The starting design is a 63-residue helical minibinder, modelled against Alba, a DNA/RNA-binding protein from Archaea.

The target sequence: MSAEKAPAESMVFIGKKPVMNYVVACLTSFNSGAKKVVIKARGRAISRAVDTAELLRRSFARDIEIEKIEIGTEEITRSEEQQKSNVSTIEITLVKK

The starting binder sequence: SRREQIRALRLFLRYVRRQEANAKSPAGIRQWRRTRRLFRQFLRQFARAEGLTEEEALRLAEQ

Here is the predicted structure of the unmutated complex.
């Protein structure tokens, strides 16, 4: 759909850093004008994604709500072993009221 | 609850101090300053909500 000049949606990919790193990334996005932030994670990072969303919502930003949570599966292939495996995924969409 | 917010204050302060200790490059220093500003905003909001000075709120986070 047509985009405005200001960023409306931002993405935060959860890796191995501490939860606060991702909480601060979300806060930075919202303070810069984003209306929506999507937290994305897969595999072992999923727990950290949920921790990030809940810590942010409960403790740091009372005007943020979880709009939706989408789960899924992604097939990955490790090139060295040529083996396929499935990894769980999550996308948590946060909106500023 | 107040307990959860004090816990959050402690986590946030620890994070800011880790960034300060590790800030050596210009990018790291910019990130530390940005994070420190966000912490100060959160600290001020907490202090106001609890009827505390910012110094009193900071002392709670340091425990």
């Amino acid at each position: 759909m047509s985009a405005e000049k200001a960023p409306a949606e931002s993405m935060v990919f959860i890796g191995k850093k501490p939860v606060m790193n991702y909480v601060v990334a979300c806060l930075t996005s919202f303070n810069s004008g984003a209306k929506k932030v999507v937290i994305k994670a897969r595999g072992r990072a999923i727990s950290r994604a949920v921790d990030t969303a809940e810590l942010l919502r409960r403790s740091f930003a009372r005007d943020i709500e979880i709009e939706k949570i989408e789960i899924g599966t992604e097939e990955i292939t490790r090139s060295e072993e040529q083996q396929k495996s499935n990894v769980s995924t999550i996308e948590i969409t946060l909106v500023k009221k | 609850s107040r307990r959860e917010q004090i816990r959050a204050l402690r986590l946030f302060l620890r994070y800011v101090r880790r960034q300060e200790a590790n800030a050596k490059s210009p990018a790291g220093i910019r990130q530390w300053r940005r994070t420190r500003r966000l912490f100060r905003q959160f600290l001020r909001q907490f202090a106001r909500a609890e009827g505390l000075t910012e110094e009193e709120a900071l002392r709670l986070a340091e425990q």

Every structure here is computed, and every effect reflects how a prediction rates the interface, with nothing measured.

The binder sits on Alba through its first two helices. From helix 1, F12 rests against target M20, V24 and F60, and Y15 lies beside it on target M20, N21 and V24. Binder A8 also meets target F60, while binder E4 forms a salt bridge with target R58. From helix 2, L38 leans on target N31, and F42 on target S59 and F60.

What happens when R30F puts an aromatic ring in place of a charge on the binder's helix 2? The modelled interaction gets weaker. R30 has no lasting contact with Alba, and the variant cannot be placed on the target with confidence, so the contacts do not explain the loss.

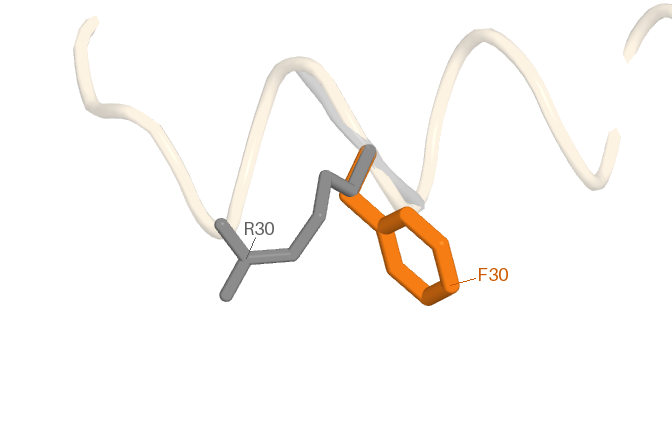
The R30F replacement is laid onto the earlier design's pose, with the old side chain gray and the new one orange; target residues, blue in close-ups, are too distant to appear here. Dashes in these pictures mark polar contacts in a single prediction; the text follows the consensus of the predictions, so the two can differ.

Does W32Y, a smaller aromatic on the same helix, make a difference? It is predicted to be harmless, with no gain either. Neither tryptophan nor tyrosine keeps in touch with the target here, which probably explains the tolerance. The starting design stays in place.

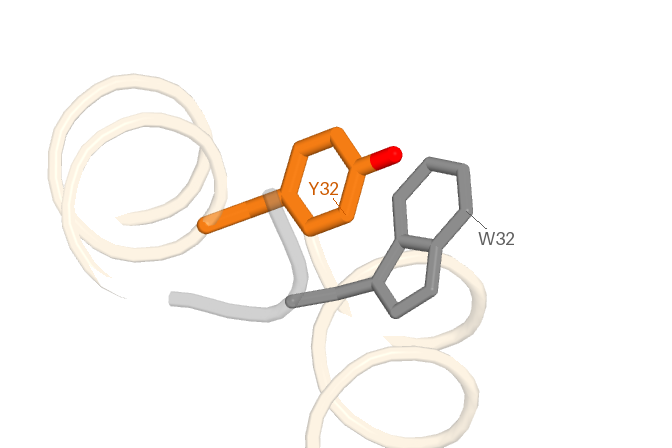
The W32Y replacement is shown with no target residue near enough to draw.

How does the binder take A8R/F12Y/T35D? Predicted affinity is lower. Before the change, binder A8 and F12 both lie against target F60, with F12 also reaching target M20 and V24, and binder T35 only grazes V24. The variant brings two charges and a hydroxyl to this largely nonpolar surface, where shedding their water could be costly. Its position on Alba is uncertain, though, and this result alone cannot divide the blame.

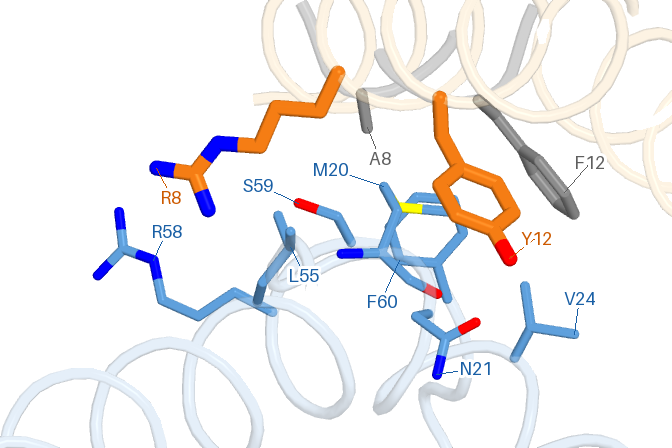
F12Y and A8R are overlaid on the earlier design's pose, among target residues including M20, V24, S59 and F60.

What about Q19E, which gives the binder's helix 1 a negative charge with little change of shape? The modelled interaction stays about the same. Neither the amide nor the acid has a regular partner on Alba, and the replacement is not carried forward.

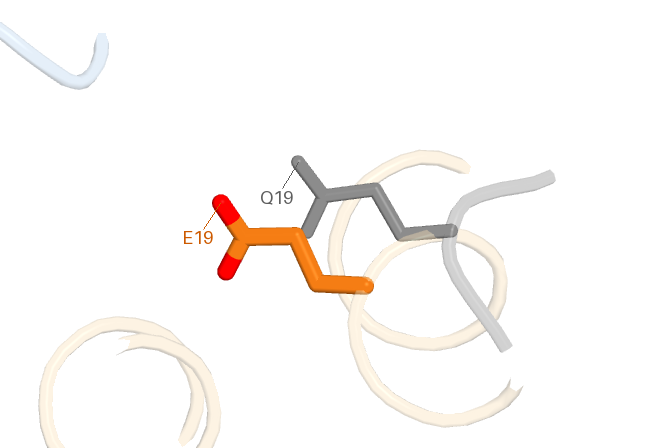
Q19E is seen close up, with no target residue within drawing range.

And if R18D reverses the charge on the neighbouring binder residue? Predicted affinity is roughly unchanged. R18 holds no persistent contact with the target, so there may be little to lose. The variant's placement is unreliable, however, which leaves the aspartate's role open. The starting design remains the best design so far.

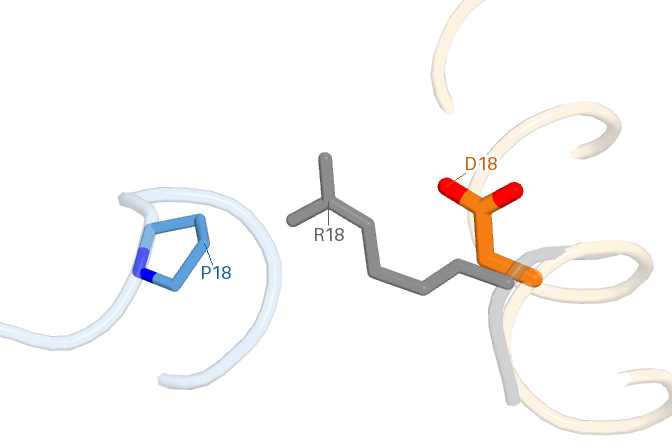
The binder's R18D replacement appears beside target P18.

What does F12Y do on its own? It is predicted to be harmful. The binder's phenylalanine sits among target M20, V24 and F60, all hydrophobic, and with tyrosine the prediction no longer settles on a bound arrangement. The only chemical difference is a hydroxyl, which usually needs water or a hydrogen-bond partner, and this patch plausibly offers neither. The same replacement may have contributed to the loss with A8R/F12Y/T35D.

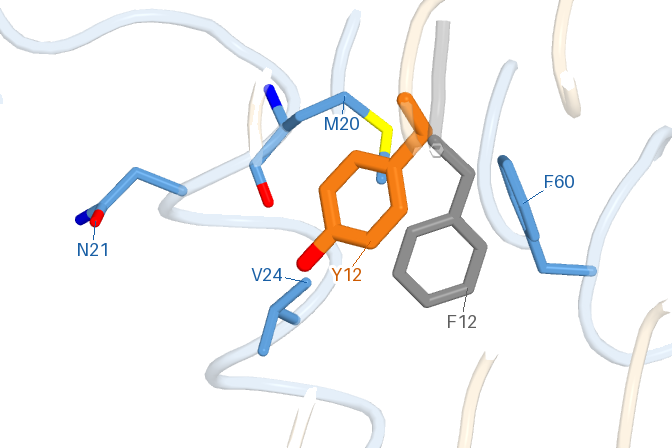
F12Y is superimposed on the earlier design's pose, with target M20, N21, V24 and F60.

Suppose F12M/Y15L/F42Q exchanges three of the binder's rings for nonaromatic side chains: what follows? The modelled interaction weakens. Binder F12 and Y15 originally cover the surface around target M20 and V24, while binder F42 covers target S59 and F60. Methionine and leucine remain hydrophobic but lack a broad, flat face, and glutamine is polar. Poorer packing is a reasonable guess, although the new contacts cannot be read reliably and no single replacement is isolated.

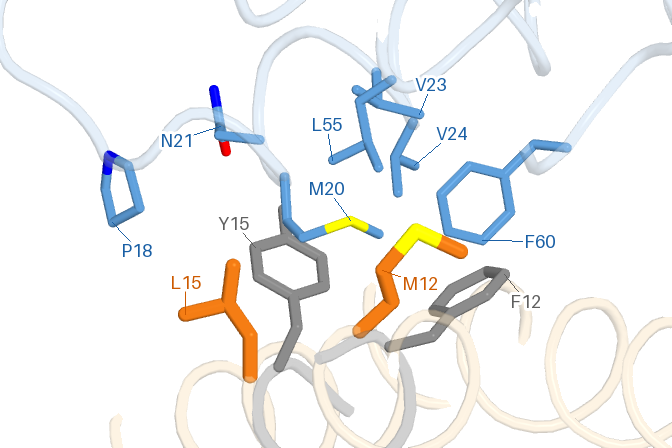
F12M and Y15L are set onto the earlier design's pose, with target residues including M20, N21, V24 and F60.

Where does Y15F/T35A/Q45K take the design? Predicted affinity is much higher, and this variant becomes the best design so far. Binder F15 lies against target M20, N21 and V24, just as the tyrosine does. At binder position 35, threonine's faint touch on target V24 gives way to an alanine with no regular contact, and position 45 has no consistent partner before or after.

Removing the hydroxyl at position 15 may suit the nonpolar side chains beneath it, and alanine generally favors a helix more than threonine does. Both ideas are inferences, since these positions gain no new partners and change together. All three replacements are carried forward.

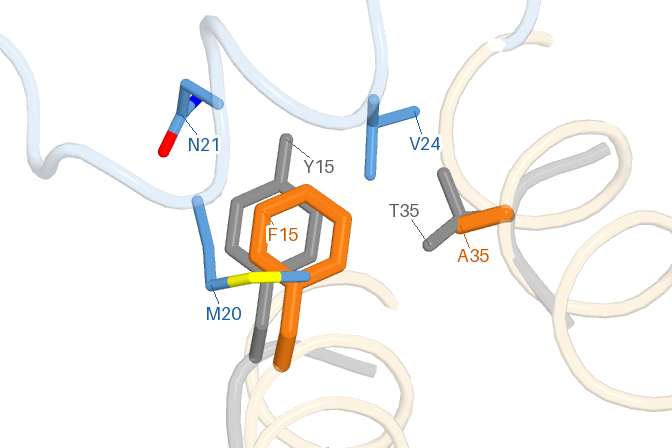
Y15F and T35A are shown with target M20, N21 and V24.

On this new background, what comes of E4D/Q41E/F42W? The modelled interaction gets far weaker. In the best design so far, binder E4 forms salt bridges with target R58 and R62, binder Q41 hydrogen-bonds to target N31, and binder F42 rests on target F60. Aspartate keeps the charge but shortens the reach, glutamate lacks the amide's hydrogen-bond donor, and tryptophan needs more room. Any of these could matter, and the variant yields no dependable arrangement from which to judge.

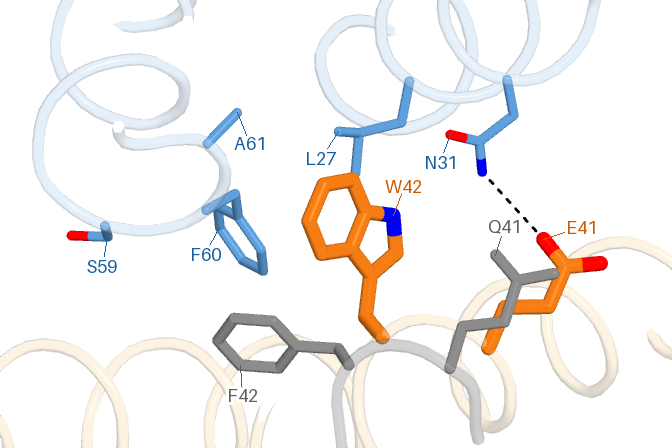
F42W and Q41E appear with target L27, N31, S59, F60 and A61.

How does F15M fare as a single change to the binder? It is predicted to be very harmful. The phenylalanine spans target M20, N21 and V24, whereas the methionine variant has no well-defined seat on Alba. Both side chains are nonpolar, so hydrophobicity alone seems insufficient. A rigid ring probably covers this stretch of target helix better than a narrow, flexible chain can.

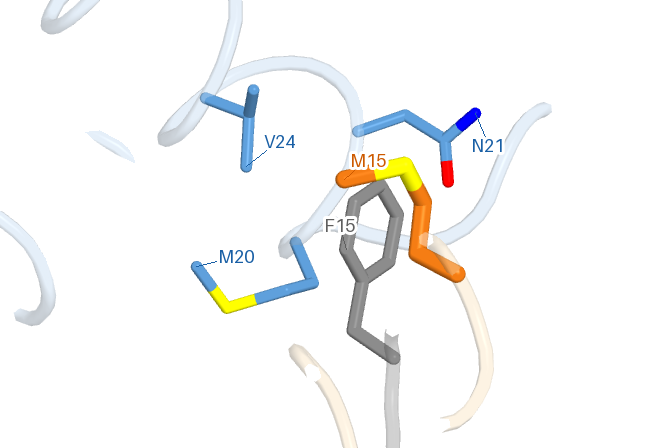
The F15M replacement is drawn against target M20, N21 and V24.

What would you expect from A8I/L38Y/Q41N? Predicted affinity falls sharply. Beforehand, binder A8 fits against target S59 and F60, while binder L38 and Q41 both engage target N31, by packing and by a hydrogen bond respectively. Isoleucine and tyrosine add bulk that might hold the helices away from Alba, and asparagine may be too short to preserve the hydrogen bond. With three simultaneous changes and an uncertain complex, these remain possibilities.

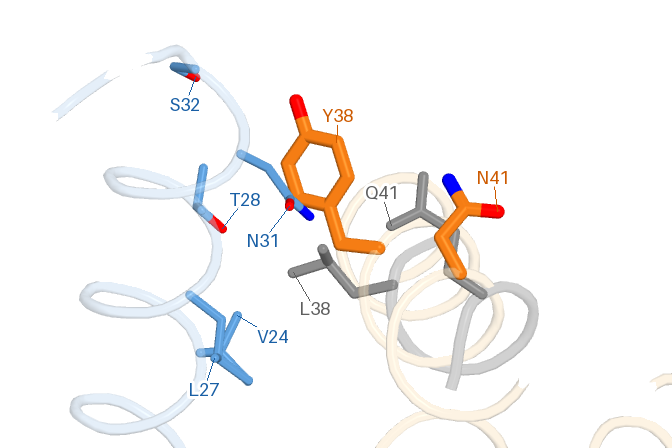
L38Y and Q41N are shown near target V24, L27, T28, N31 and S32.

What if F15R places a long, positively charged side chain on the binder's helix 1? The result is a much weaker modelled interaction. The ring that covers target M20, N21 and V24 is gone, and no trustworthy binding geometry emerges. Burying a charge against methionine and valine is likely unfavorable, but uncharged F15M also does badly, so losing the ring is the simpler explanation for both.

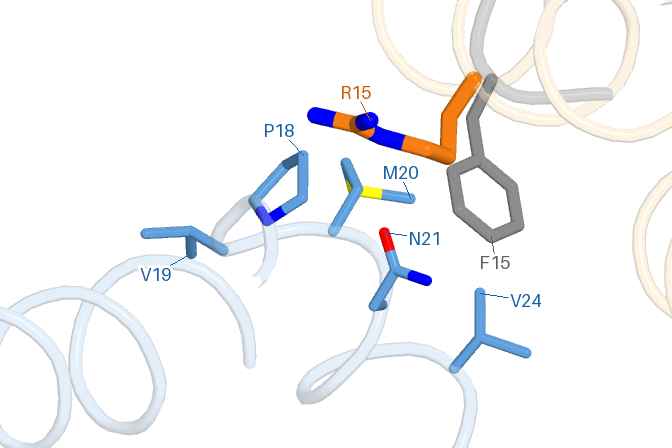
F15R is overlaid on the earlier design's pose, with target P18, V19, M20, N21 and V24.

How does the binder respond to L11M, which swaps a branched hydrophobic side chain for an unbranched one? The replacement is predicted to be helpful. Leucine meets only target L55, while methionine keeps that contact and extends to target M20 and F60. Its length and flexibility apparently let it join the hydrophobic cluster around binder F12. Methionine can therefore suit one site and fail a single helical turn away, at position 15. M11 joins the best design so far.

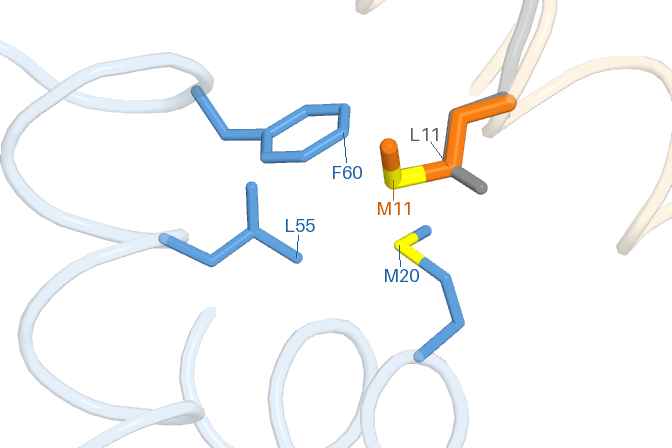
L11M is shown with target M20, L55 and F60.

What does the same amino acid do a turn earlier in the binder, as A8M? Predicted affinity is far lower. Methionine touches target S59 and F60 as alanine does, but other contacts disappear: binder M11 loses target L55, and binder F12 loses the contact it has by now with target L27. The larger side chain seems to act as a wedge that displaces its neighbours. That reading also fits the losses in the variants containing A8R and A8I, and alanine stays.

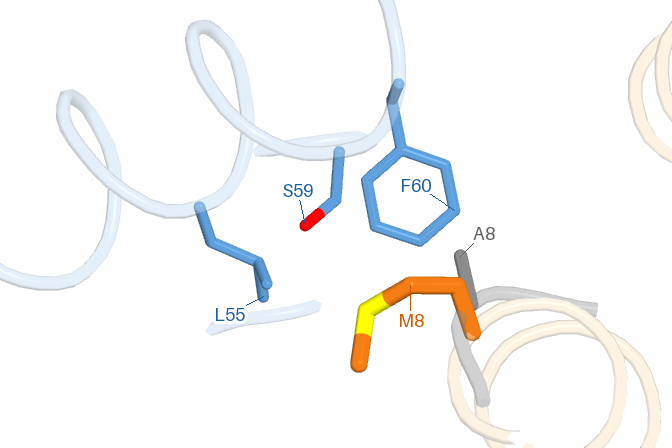
A8M appears alongside target L55, S59 and F60.

Does Q41R, on the binder's helix 2, shift the balance? The modelled interaction is about as strong as before. In the best design so far, Q41 now only brushes target N31, and arginine does the same. Exchanging one marginal contact for another apparently matters little, and glutamine is retained.

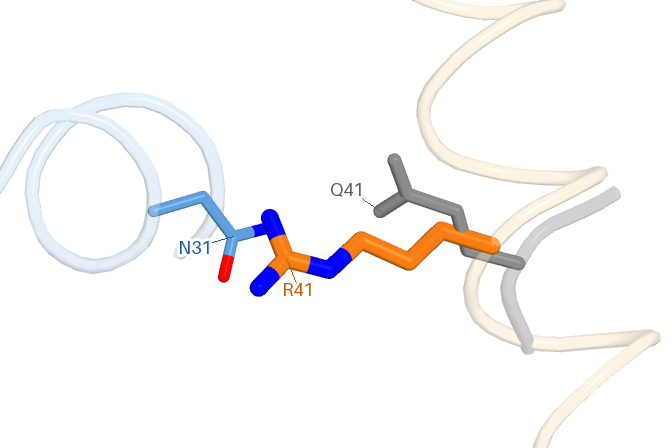
The binder's Q41R replacement is drawn next to target N31.

What is the effect of L38A, which trims a binder side chain to a methyl group? The modelled interaction gets much stronger, and the replacement is kept. Leucine at this stage presses on target T28 and N31, whereas alanine only skims target V24 and T28. The gains appear nearby, as binder A35 settles against target V24 and binder Q41 against target N31, although binder M11 gives up target M20. A plausible inference is that leucine props helix 2 away from Alba and alanine lets it sit closer. The loss in the variant containing the bulkier L38Y is consistent with this.

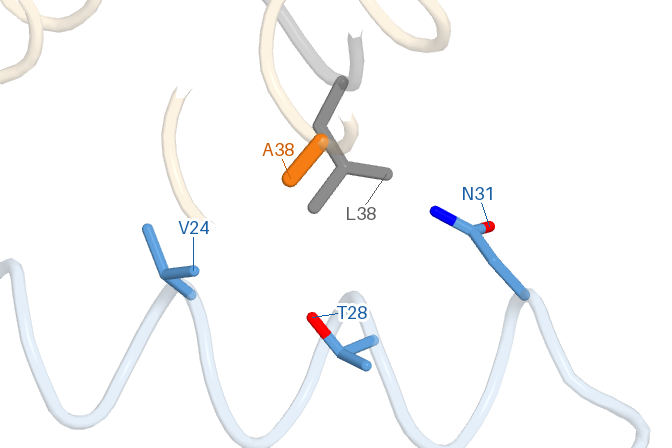
L38A is shown with target V24, T28 and N31.

This last variant is the best design overall. It carries L11M/Y15F/T35A/L38A/Q45K, its interface is confidently modelled, and its predicted affinity is far higher than that of the starting design.

The final binder sequence: SRREQIRALRMFLRFVRRQEANAKSPAGIRQWRRARRAFRQFLRKFARAEGLTEEEALRLAEQ

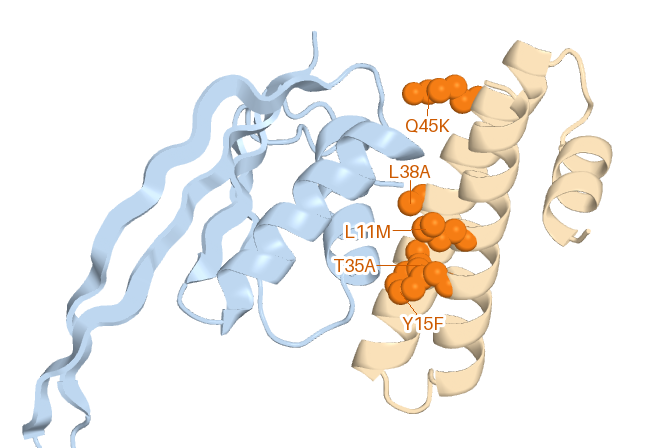
The whole final complex is shown with the target pale blue, the binder pale orange and the side chains that differ from the start as orange spheres.

So what does Alba want from a binder? The predictions favor close, nonpolar coverage of the surface formed by target M20, V24, L27, L55 and F60. On the binder's helix 1, that means a small alanine at position 8 against target S59 and F60, and a flexible methionine at 11 reaching target L55 and F60. Phenylalanine is favored at binder position 12, over target M20, V24, L27 and F60, and at 15, over target M20, N21 and V24.

On the binder's helix 2, the predictions favor alanine at 38, accompanied by A35 against target V24, R34 along target V24 and T28, Q41 hydrogen-bonded to target N31, and F42 on target F60. The evidence is clearest for position 38. Binder R34 is never varied, positions 35 and 42 change only in combinations, and position 41 also accepts arginine.

The predictions argue against bulk at binder positions 8 and 38, a hydroxyl on the ring at 12, and loss of the ring at 15. They favor judging each side chain by what it allows its neighbours to do as well as by what it touches, with rings where Alba offers a hydrophobic surface and small residues where the helices appear to need a close approach.